The target is the Activator of Hsp90 ATPase homologue 1/2-like C-terminal domain-containing protein from Sinomonas.

Target sequence: MEPLFSHGPRSESSQPAHEVPPAHTHRLSVPAPREIAYSAFVGDIHLWWPSNYTGFGSSTHVYVEDGIIGEESEVGDTQAWGRVTAEDPPSSVEFAWTLAWRADAPTRVRVDFQPNPSGTGDGTTVTFVHDGWAPGAEGREQYEKYSDWPAILGRYAAYFGVPAEAVETIK

Starting minibinder sequence: MKSEEREFKKAIWFQVQKYFKERGIDISKSDDYQKSAKEIYPELYYDFPEFKEIIKELLKKKK

Here is the predicted structure of the unmutated complex.
């Protein structure tokens, strides 16, 4: 006699586990023109990226160069975080992203820089998107793993004197 | 092969971190970074008197 397992809870309601998770989307305004906002994101990333979100800690230099985003220790050890897959300075940059995940399952990070729509400021609206999740359960795990962007982007905001709380999560 | 600009930025960054760490500030950590936008915001960061002297010296060595 075999145990009947067919009555397992269908209450899983084949629910979110079957759907692609949403993007992580964040937005902030910085009081600088796009060229400065863009160069701060890709050229000054070492000045604002928090060391607790790196492999080498506070002794690391984060860089974007030659199509690579990564970090380098003081003694020259490196770790790649991803590759630049598209760029249109000063408007946008896009990465295939592997930091904190296995290298053969990259995700997508895109940052867009647009003049503030209000026309009242000389500022830039920065929109950050992380998506491109793997199929199935792995993609859900990626989505949950990468939930700390507000903390990281809060440092980018602070680079411009903007409160970290101004980083908006778009759901 | 990394560029001269990247090598220069790396050297400056480690000097800057050392300067602030000797004064009890770890600018690479979010807790310390949020103490004062004025101390850490790039324009004010480079206007801080002691830091400006360090940067001036490093920039002379670059060119």
């Amino acid at each position: 006699m075999e145990p009947l397992f067919s009555h397992g809870p269908r209450s899983e309601s084949s629910q979110p586990a079957h759907e692609v998770p949403p993007a992580h989307t964040h937005r902030l305004s910085v009081p600088a023109p796009r060229e400065i906002a863009y160069s701060a994101f890709v050229g000054d990333i070492h000045l604002w990226w928090p060391s607790n979100y790196t492999g080498f800690g506070s002794s690391t230099h984060v860089y974007v160069e030659d199509g690579i985003i990564g970090e380098e220790s003081e003694v020259g050890d490196t770790q790649a975080w991803g590759r630049v897959t598209a760029e249109d300075p000063p408007s946008s940059v896009e990465f295939a992203w592997t930091l904190a995940w296995r290298a053969d399952a990259p995700t997508r990070v895109r940052v867009d820089f647009q003049p503030n729509p209000s026309g009242t400021g000389d500022g830039t609206t920065v929109t950050f998107v992380h998506d491109g999740w793997a199929p199935g359960a792995e993609g859900r795990e990626q989505y949950e793993k990468y939930s700390d962007w507000p903390a990281i982007l809060g440092r980018y905001a602070a680079y411009f004197g903007v409160p970290a709380e101004a980083v908006e999560t778009i759901k | 092969m990394k560029s001269e600009e990247r090598e220069f930025k790396k050297a400056i960054w480690f000097q800057v971190q050392k300067y602030f760490k000797e004064r009890g500030i770890d600018i690479s950590k979010s807790d310390d970074y949020q103490k004062s936008a004025k101390e850490i915001y790039p324009e004010l960061y480079y206007d801080f008197p002691e830091f400006k002297e360090i940067i001036k010296e490093l920039l002379k060595k670059k060119k």

All structures here are computed, so every effect on binding is a prediction rather than a measurement.

## Variant 1: Phe14Gln

Phe14Gln, in the binder's first helix, decreases predicted affinity relative to the starting design. The phenyl ring lies against target Ser59, Thr60, Ser73 and Glu74, whereas glutamine finds no lasting partner. The binder shifts, and its Trp13 loses a hydrogen bond to the backbone of target Thr60. Polar as this patch is, it seems to prefer a broad ring to a flexible amide. The starting design remains the reference.

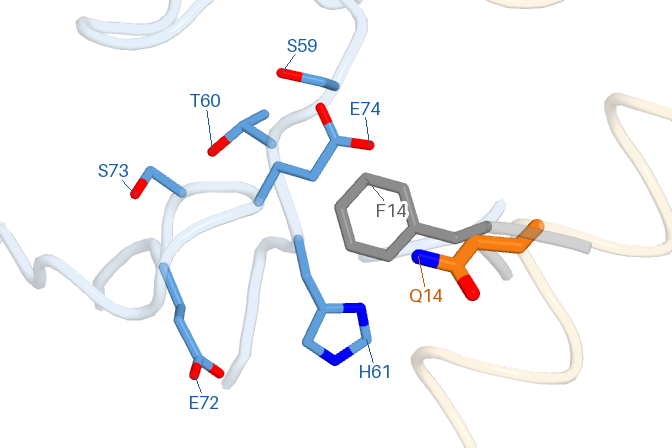
Phe14Gln near target Ser59, Thr60, Ser73 and Glu74, with the old side chain in gray, the new one in orange and target residues in blue. Only one of the repeated predictions is pictured each time, with dashes for its possible hydrogen bonds; the text counts only contacts that most of the models share.

## Variant 2: Lys35Leu + Pro42His

Lys35Leu + Pro42His is predicted to improve binding. Neither original residue, both in the second helix, makes steady contact with the target. His42 now rests against target Tyr159 and hydrogen bonds to it, while Leu35 grazes target Ala158. The pose adjusts, bringing binder Gln34 and Lys38 into the interface. Removing a proline may also regularize the helix, though the two mutations cannot be credited separately. This becomes the reference.

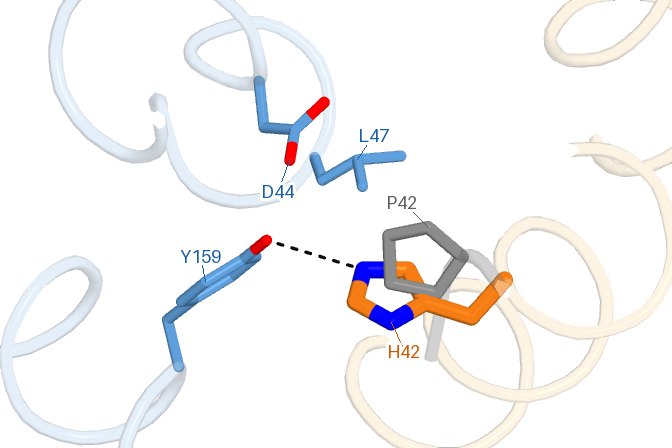
Pro42His near target Asp44, Leu47 and Tyr159, with the old binder superposed on the new pose.

## Variant 3: Phe14Asn + Tyr46Lys

With Phe14Asn + Tyr46Lys, the predicted loss is large. Asparagine only brushes target Ser59, leaving most of the ring's footprint bare. In the second helix, Tyr46 donates a hydrogen bond to target Asp44, but lysine makes no steady contact despite its complementary charge. The binder moves as well. The damage at position 14 echoes variant 1, although either mutation may contribute, and neither is kept.

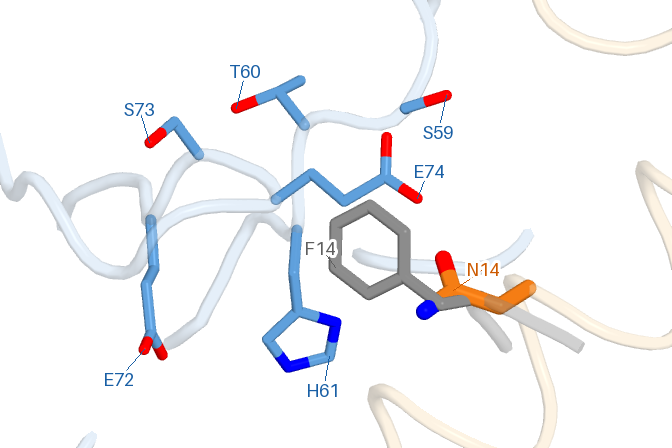
Phe14Asn beside target Ser59, Thr60, His61 and Glu74.

## Variant 4: Arg6Glu + Tyr46His

Arg6Glu + Tyr46His is far less likely to bind, by the model. In the reference, first-helix Arg6 lies along target Tyr63 and forms salt bridges with target Glu65 and Glu72, while Tyr46 bonds to target Asp44. The variant cannot be placed reliably, so its contacts are unknown. Repulsion from putting a carboxylate among glutamates is a plausible cause, though His46 may add to it. The reference stands.

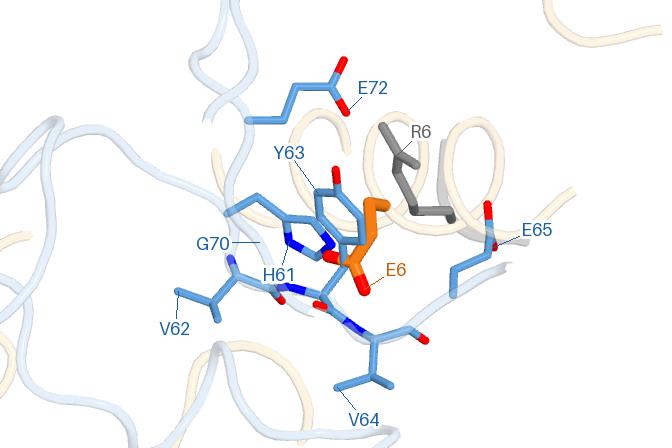
Arg6Glu near target Tyr63, Glu65 and Glu72, with the variant superposed on the earlier design's pose.

## Variant 5: Ser28Glu

Predicted affinity increases with Ser28Glu, in the loop between the binder's helices. Serine hydrogen bonds to target Ser51; glutamate keeps that link and also engages the backbone of the same residue. Its longer reach and carboxylate probably suit this loop, and nearby target Arg155 may offer a favorable charge. Binder Trp13 also gains a hydrogen bond to the backbone of target His46. Glu28 joins the reference.

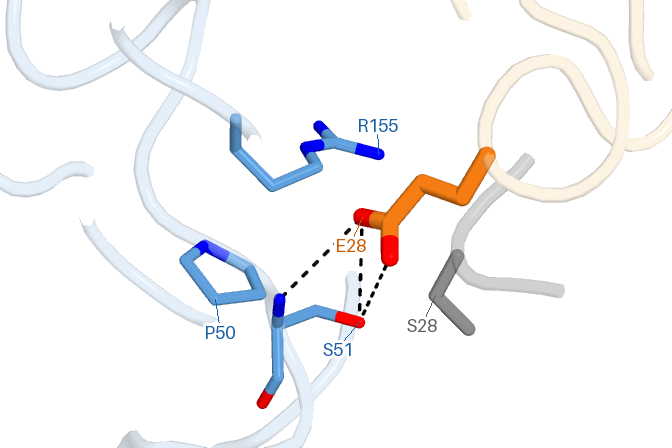
Ser28Glu with target Pro50, Ser51 and Arg155.

## Variant 6: Asp31Met + Asp32Lys

Asp31Met + Asp32Lys brings a predicted gain. Neither aspartate, early in the second helix, holds on to the target. Met31 settles against target Ala158 and Gly161, a surface suited to a pliable nonpolar side chain, while Lys32 remains unengaged. Binder Gln34 trades a backbone hydrogen bond at target Leu47 for one at target Arg155, and binder Tyr46 lets go of target Asp44. The methionine's packing is the visible explanation, but reduced negative charge could also help. Both mutations enter the reference.

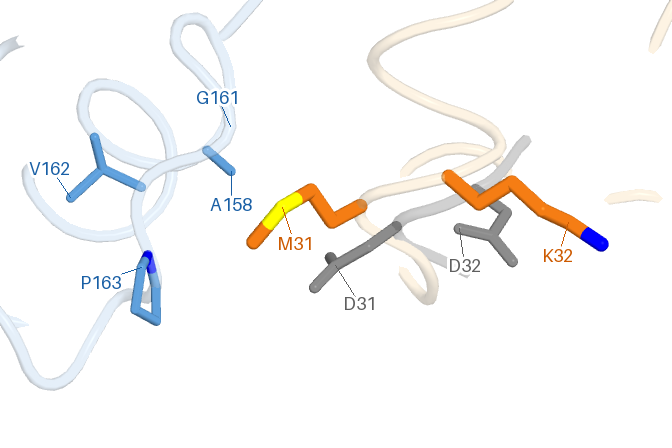
Asp31Met + Asp32Lys near target Ala158, Gly161, Val162 and Pro163.

## Variant 7: Tyr41Phe + Phe48Asn

Tyr41Phe + Phe48Asn scores far below the reference in predicted binding. Tyr41, in the second helix, covers target His46 and Leu47 and hydrogen bonds to the histidine; Phe41 loses steady contact altogether. Position 48, in a binder loop, has no target partner before or after. Phe48 might support the binder's own fold, but this pair cannot distinguish that from an effect of the missing hydroxyl. Both are dropped.

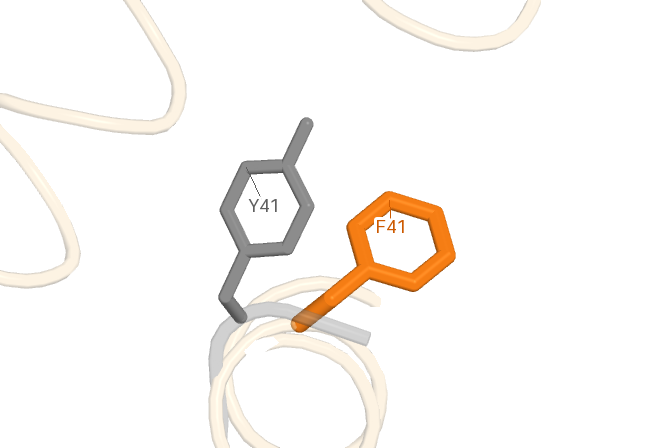
Tyr41Phe, with the old binder superposed on the new pose and no target residue close enough to draw.

## Variant 8: Phe14Tyr + His42Met

Phe14Tyr + His42Met leaves predicted affinity about the same. Tyr14 retains only target Glu74 from a footprint that also spans target Ser59, Thr60 and His61. His42, which in the current reference hydrogen bonds to target Asp44, gives way to a methionine lying against target Tyr159. Keeping a ring at 14 and exchanging a polar contact for packing at 42 may explain the tolerance, though opposing effects could cancel. The reference is unchanged.

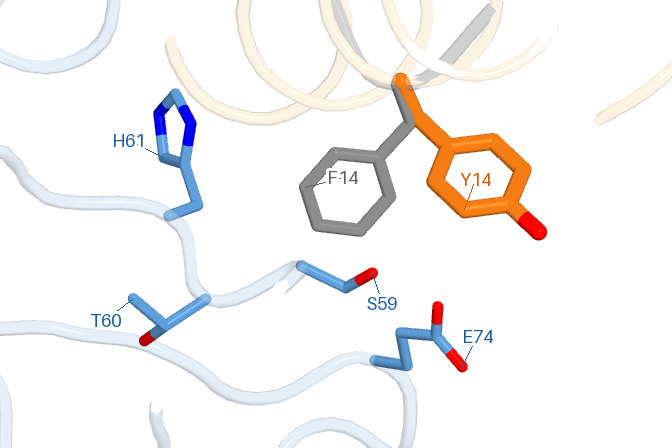
Phe14Tyr with target Ser59, Thr60, His61 and Glu74.

## Variant 9: Lys9Arg + Leu35Gly

Lys9Arg + Leu35Gly is predicted to impair binding severely. In the first helix, arginine preserves the lysine's hydrogen bond to the backbone of target Gly43 but no longer leans on target His46. Leu35, by now nestled against target Tyr159 and Gly161, becomes a glycine that scarcely reaches the tyrosine. Glycine removes nonpolar surface and tends to loosen helices, making it the likelier culprit, though it is not isolated. Neither mutation is retained.

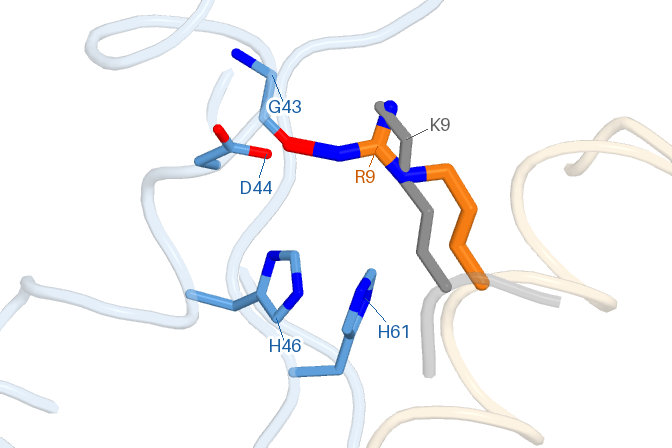
Lys9Arg beside target Gly43, Asp44 and His46.

## Variant 10: Lys10Leu + Tyr41Asn

Predicted affinity decreases with Lys10Leu + Tyr41Asn. First-helix Lys10 forms a salt bridge with target Glu72 and hydrogen bonds to the backbone of target Ser73 and Glu74. Leucine still touches target His61 and Glu72 but can make none of those polar links. Asn41 keeps contact with target Leu47 and loses target His46. Both sites give up interactions, so the cost may be shared, and the reference stays.

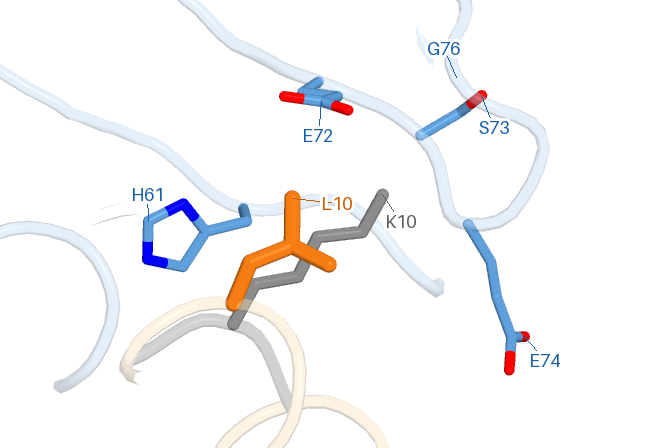
Lys10Leu among target His61, Glu72, Ser73 and Glu74.

## Variant 11: His42Arg

His42Arg alone gives a predicted loss. The histidine's hydrogen bond to target Asp44 disappears, and arginine makes only glancing contact with that aspartate and target Tyr159. Binder Gln34 and Lys38 also lose some of their hold. An opposite charge is apparently not enough, perhaps because the long, charged side chain fits this spot poorly. His42 remains.

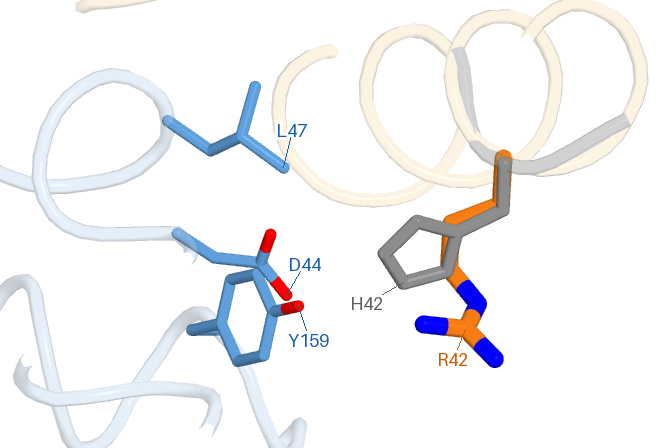
His42Arg near target Asp44, Leu47 and Tyr159.

## Variant 12: Ile27Phe + Glu28Gln

By the model, Ile27Phe + Glu28Gln is much less likely to bind. Ile27, in the connecting loop, has no steady target contact, and phenylalanine merely skims target Leu47. Gln28 hydrogen bonds to target Arg155 but abandons the glutamate's bonds to target Ser51. Losing that anchor and its charge could explain the drop, as could a bulky ring disturbing the loop. The pair is discarded.

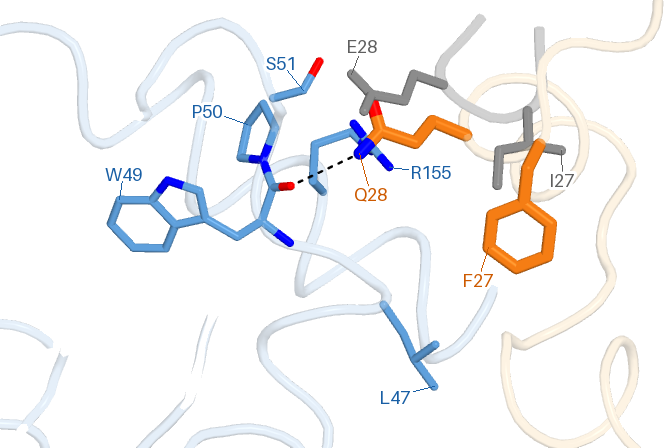
Ile27Phe + Glu28Gln near target Leu47, Ser51 and Arg155.

## Variant 13: Met1Gly + Tyr41Phe

Met1Gly + Tyr41Phe is roughly neutral for predicted binding. The binder's first residue only grazes the target near its Asp66 in either form. This time Phe41 stays against target His46 and Leu47, giving up just the hydrogen bond. The hydroxyl therefore looks dispensable, which points to Phe48Asn, or its combination with Phe41, as the trouble in variant 7. The reference is kept.

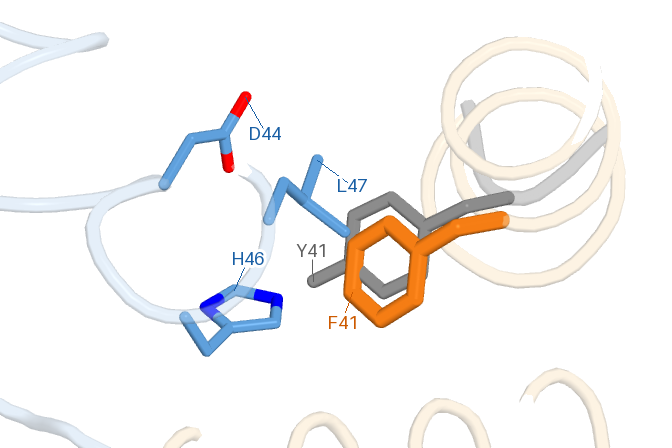
Tyr41Phe with target Asp44, His46 and Leu47.

## Variant 14: Gln34Ile + Lys38Phe

Gln34Ile + Lys38Phe sharply decreases predicted affinity. Along the second helix, Gln34 hydrogen bonds to both side chain and backbone of target Arg155, while Lys38 lies across target Leu47 and Tyr159 and bonds to the tyrosine's backbone. Ile34 disengages, and Phe38 keeps only Leu47. These bulky nonpolar replacements seem to forfeit the hydrogen bonds without adding compensating packing. Neither is carried forward.

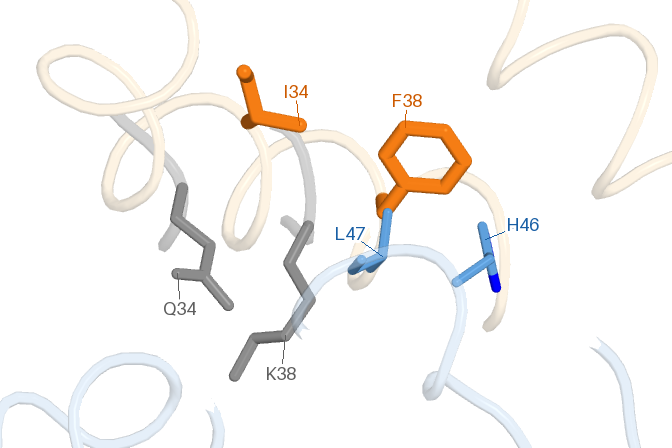
Gln34Ile + Lys38Phe near target His46 and Leu47, with the old binder superposed on the new pose.

## Variant 15: Met31Asp + Gln34Leu

Met31Asp + Gln34Leu scores level with the reference in predicted binding. The positions effectively swap roles. Leu34 gives up the glutamine's hydrogen bonds but nestles against target Arg155, Ala158 and Tyr159. Asp31 loses the methionine's contact with target Gly161, stays by Ala158 and forms a salt bridge with Arg155. Position 34 can evidently be nonpolar, perhaps because a neighbor now satisfies the arginine. The reference does not change.

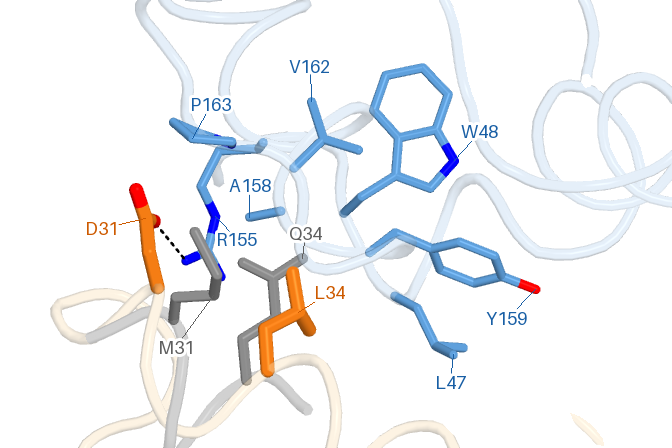
Met31Asp + Gln34Leu with target Arg155, Ala158 and Tyr159.

## Variant 16: Gln34Met + Tyr41Arg

A large predicted loss follows Gln34Met + Tyr41Arg. Met34 touches target Arg155 without hydrogen bonding, and Arg41 no longer engages target His46 or Leu47. Binder Met31 and Leu35 also slip off target Gly161. With no ring at 41 and no new polar partner for Arg155, the second helix appears weakened at separate points. Both mutations are dropped.

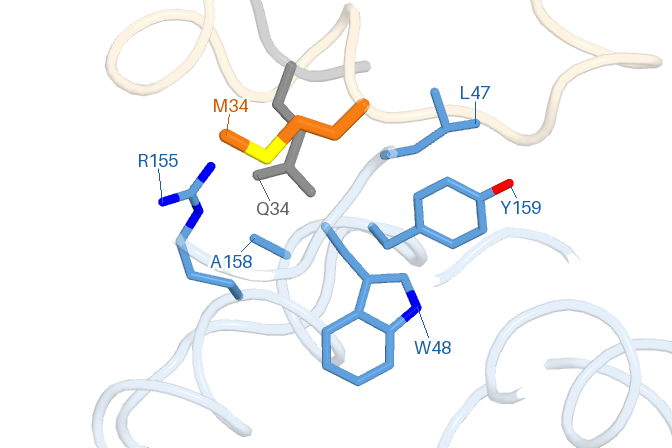
Gln34Met near target Arg155, Ala158 and Tyr159.

## Variant 17: Met1Lys + Lys10Gln

Met1Lys + Lys10Gln produces no appreciable change in predicted affinity. Lys1, like the methionine, only brushes target Glu65 and Asp66. Gln10 loses the lysine's salt bridge and backbone links but remains against target His61 and hydrogen bonds to target Glu72. A neutral donor may thus suffice here, unless the added charge at position 1 masks a cost. The reference holds.

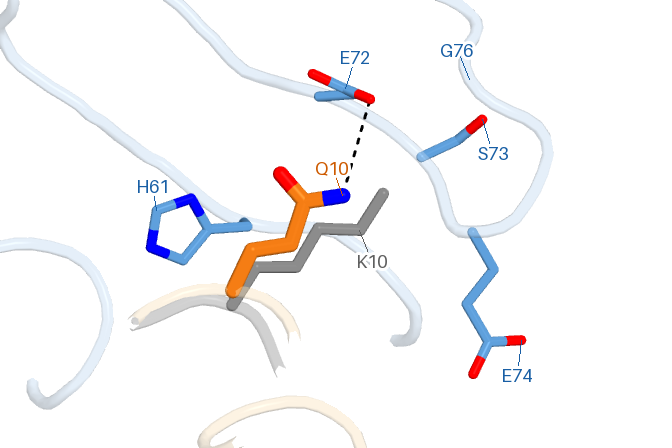
Lys10Gln among target His61, Glu72, Ser73 and Glu74.

## The best design and what the predictions favor

Variant 6 is the best overall, carrying Ser28Glu + Asp31Met + Asp32Lys + Lys35Leu + Pro42His. Its interface is confidently modeled, and its predicted binding is far better than that of the starting design.

Final sequence: MKSEEREFKKAIWFQVQKYFKERGIDIEKSMKYQLSAKEIYHELYYDFPEFKEIIKELLKKKK

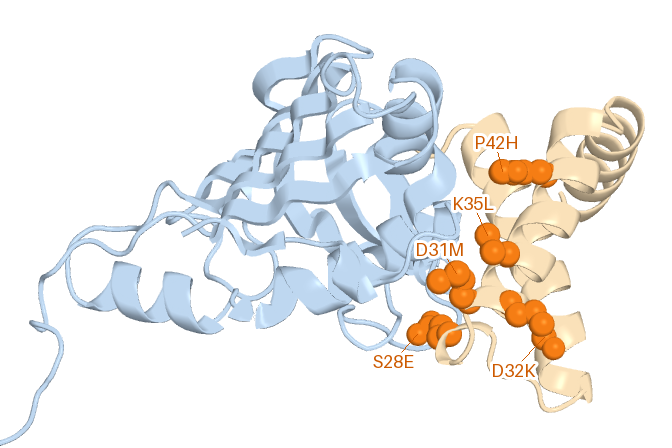
The final complex, with the target in pale blue, the binder in pale orange and side chains that differ from the start as orange spheres.

Along the binder's first helix, the predictions favor a positive charge at 6 facing target Glu65 and Glu72, lysine or another hydrogen bond donor at 10, and an aromatic ring at 14. Binder Lys2 and Ser3 extend the hold on those glutamates, and binder Lys9 and Trp13 engage target His46, although none of these is tested alone. In the loop, glutamate at 28 suits target Ser51.

On the second helix, they favor nonpolar side chains at 31 and 35 against target Ala158, Tyr159 and Gly161, with a polar partner for target Arg155, either Gln34 or Asp31 paired with Leu34. The preferred pattern continues with lysine at 38, a ring at 41 over target His46 and Leu47, and histidine, or possibly methionine, at 42.

The predictions argue against amides at 14 and arginine at 42. On evidence from paired mutations only, they also disfavor an acid at 6, glycine at 35, changing Ile27 and Glu28 together, and removing the ring at 41 or at 48, even though binder Phe48 makes no steady contact with the target.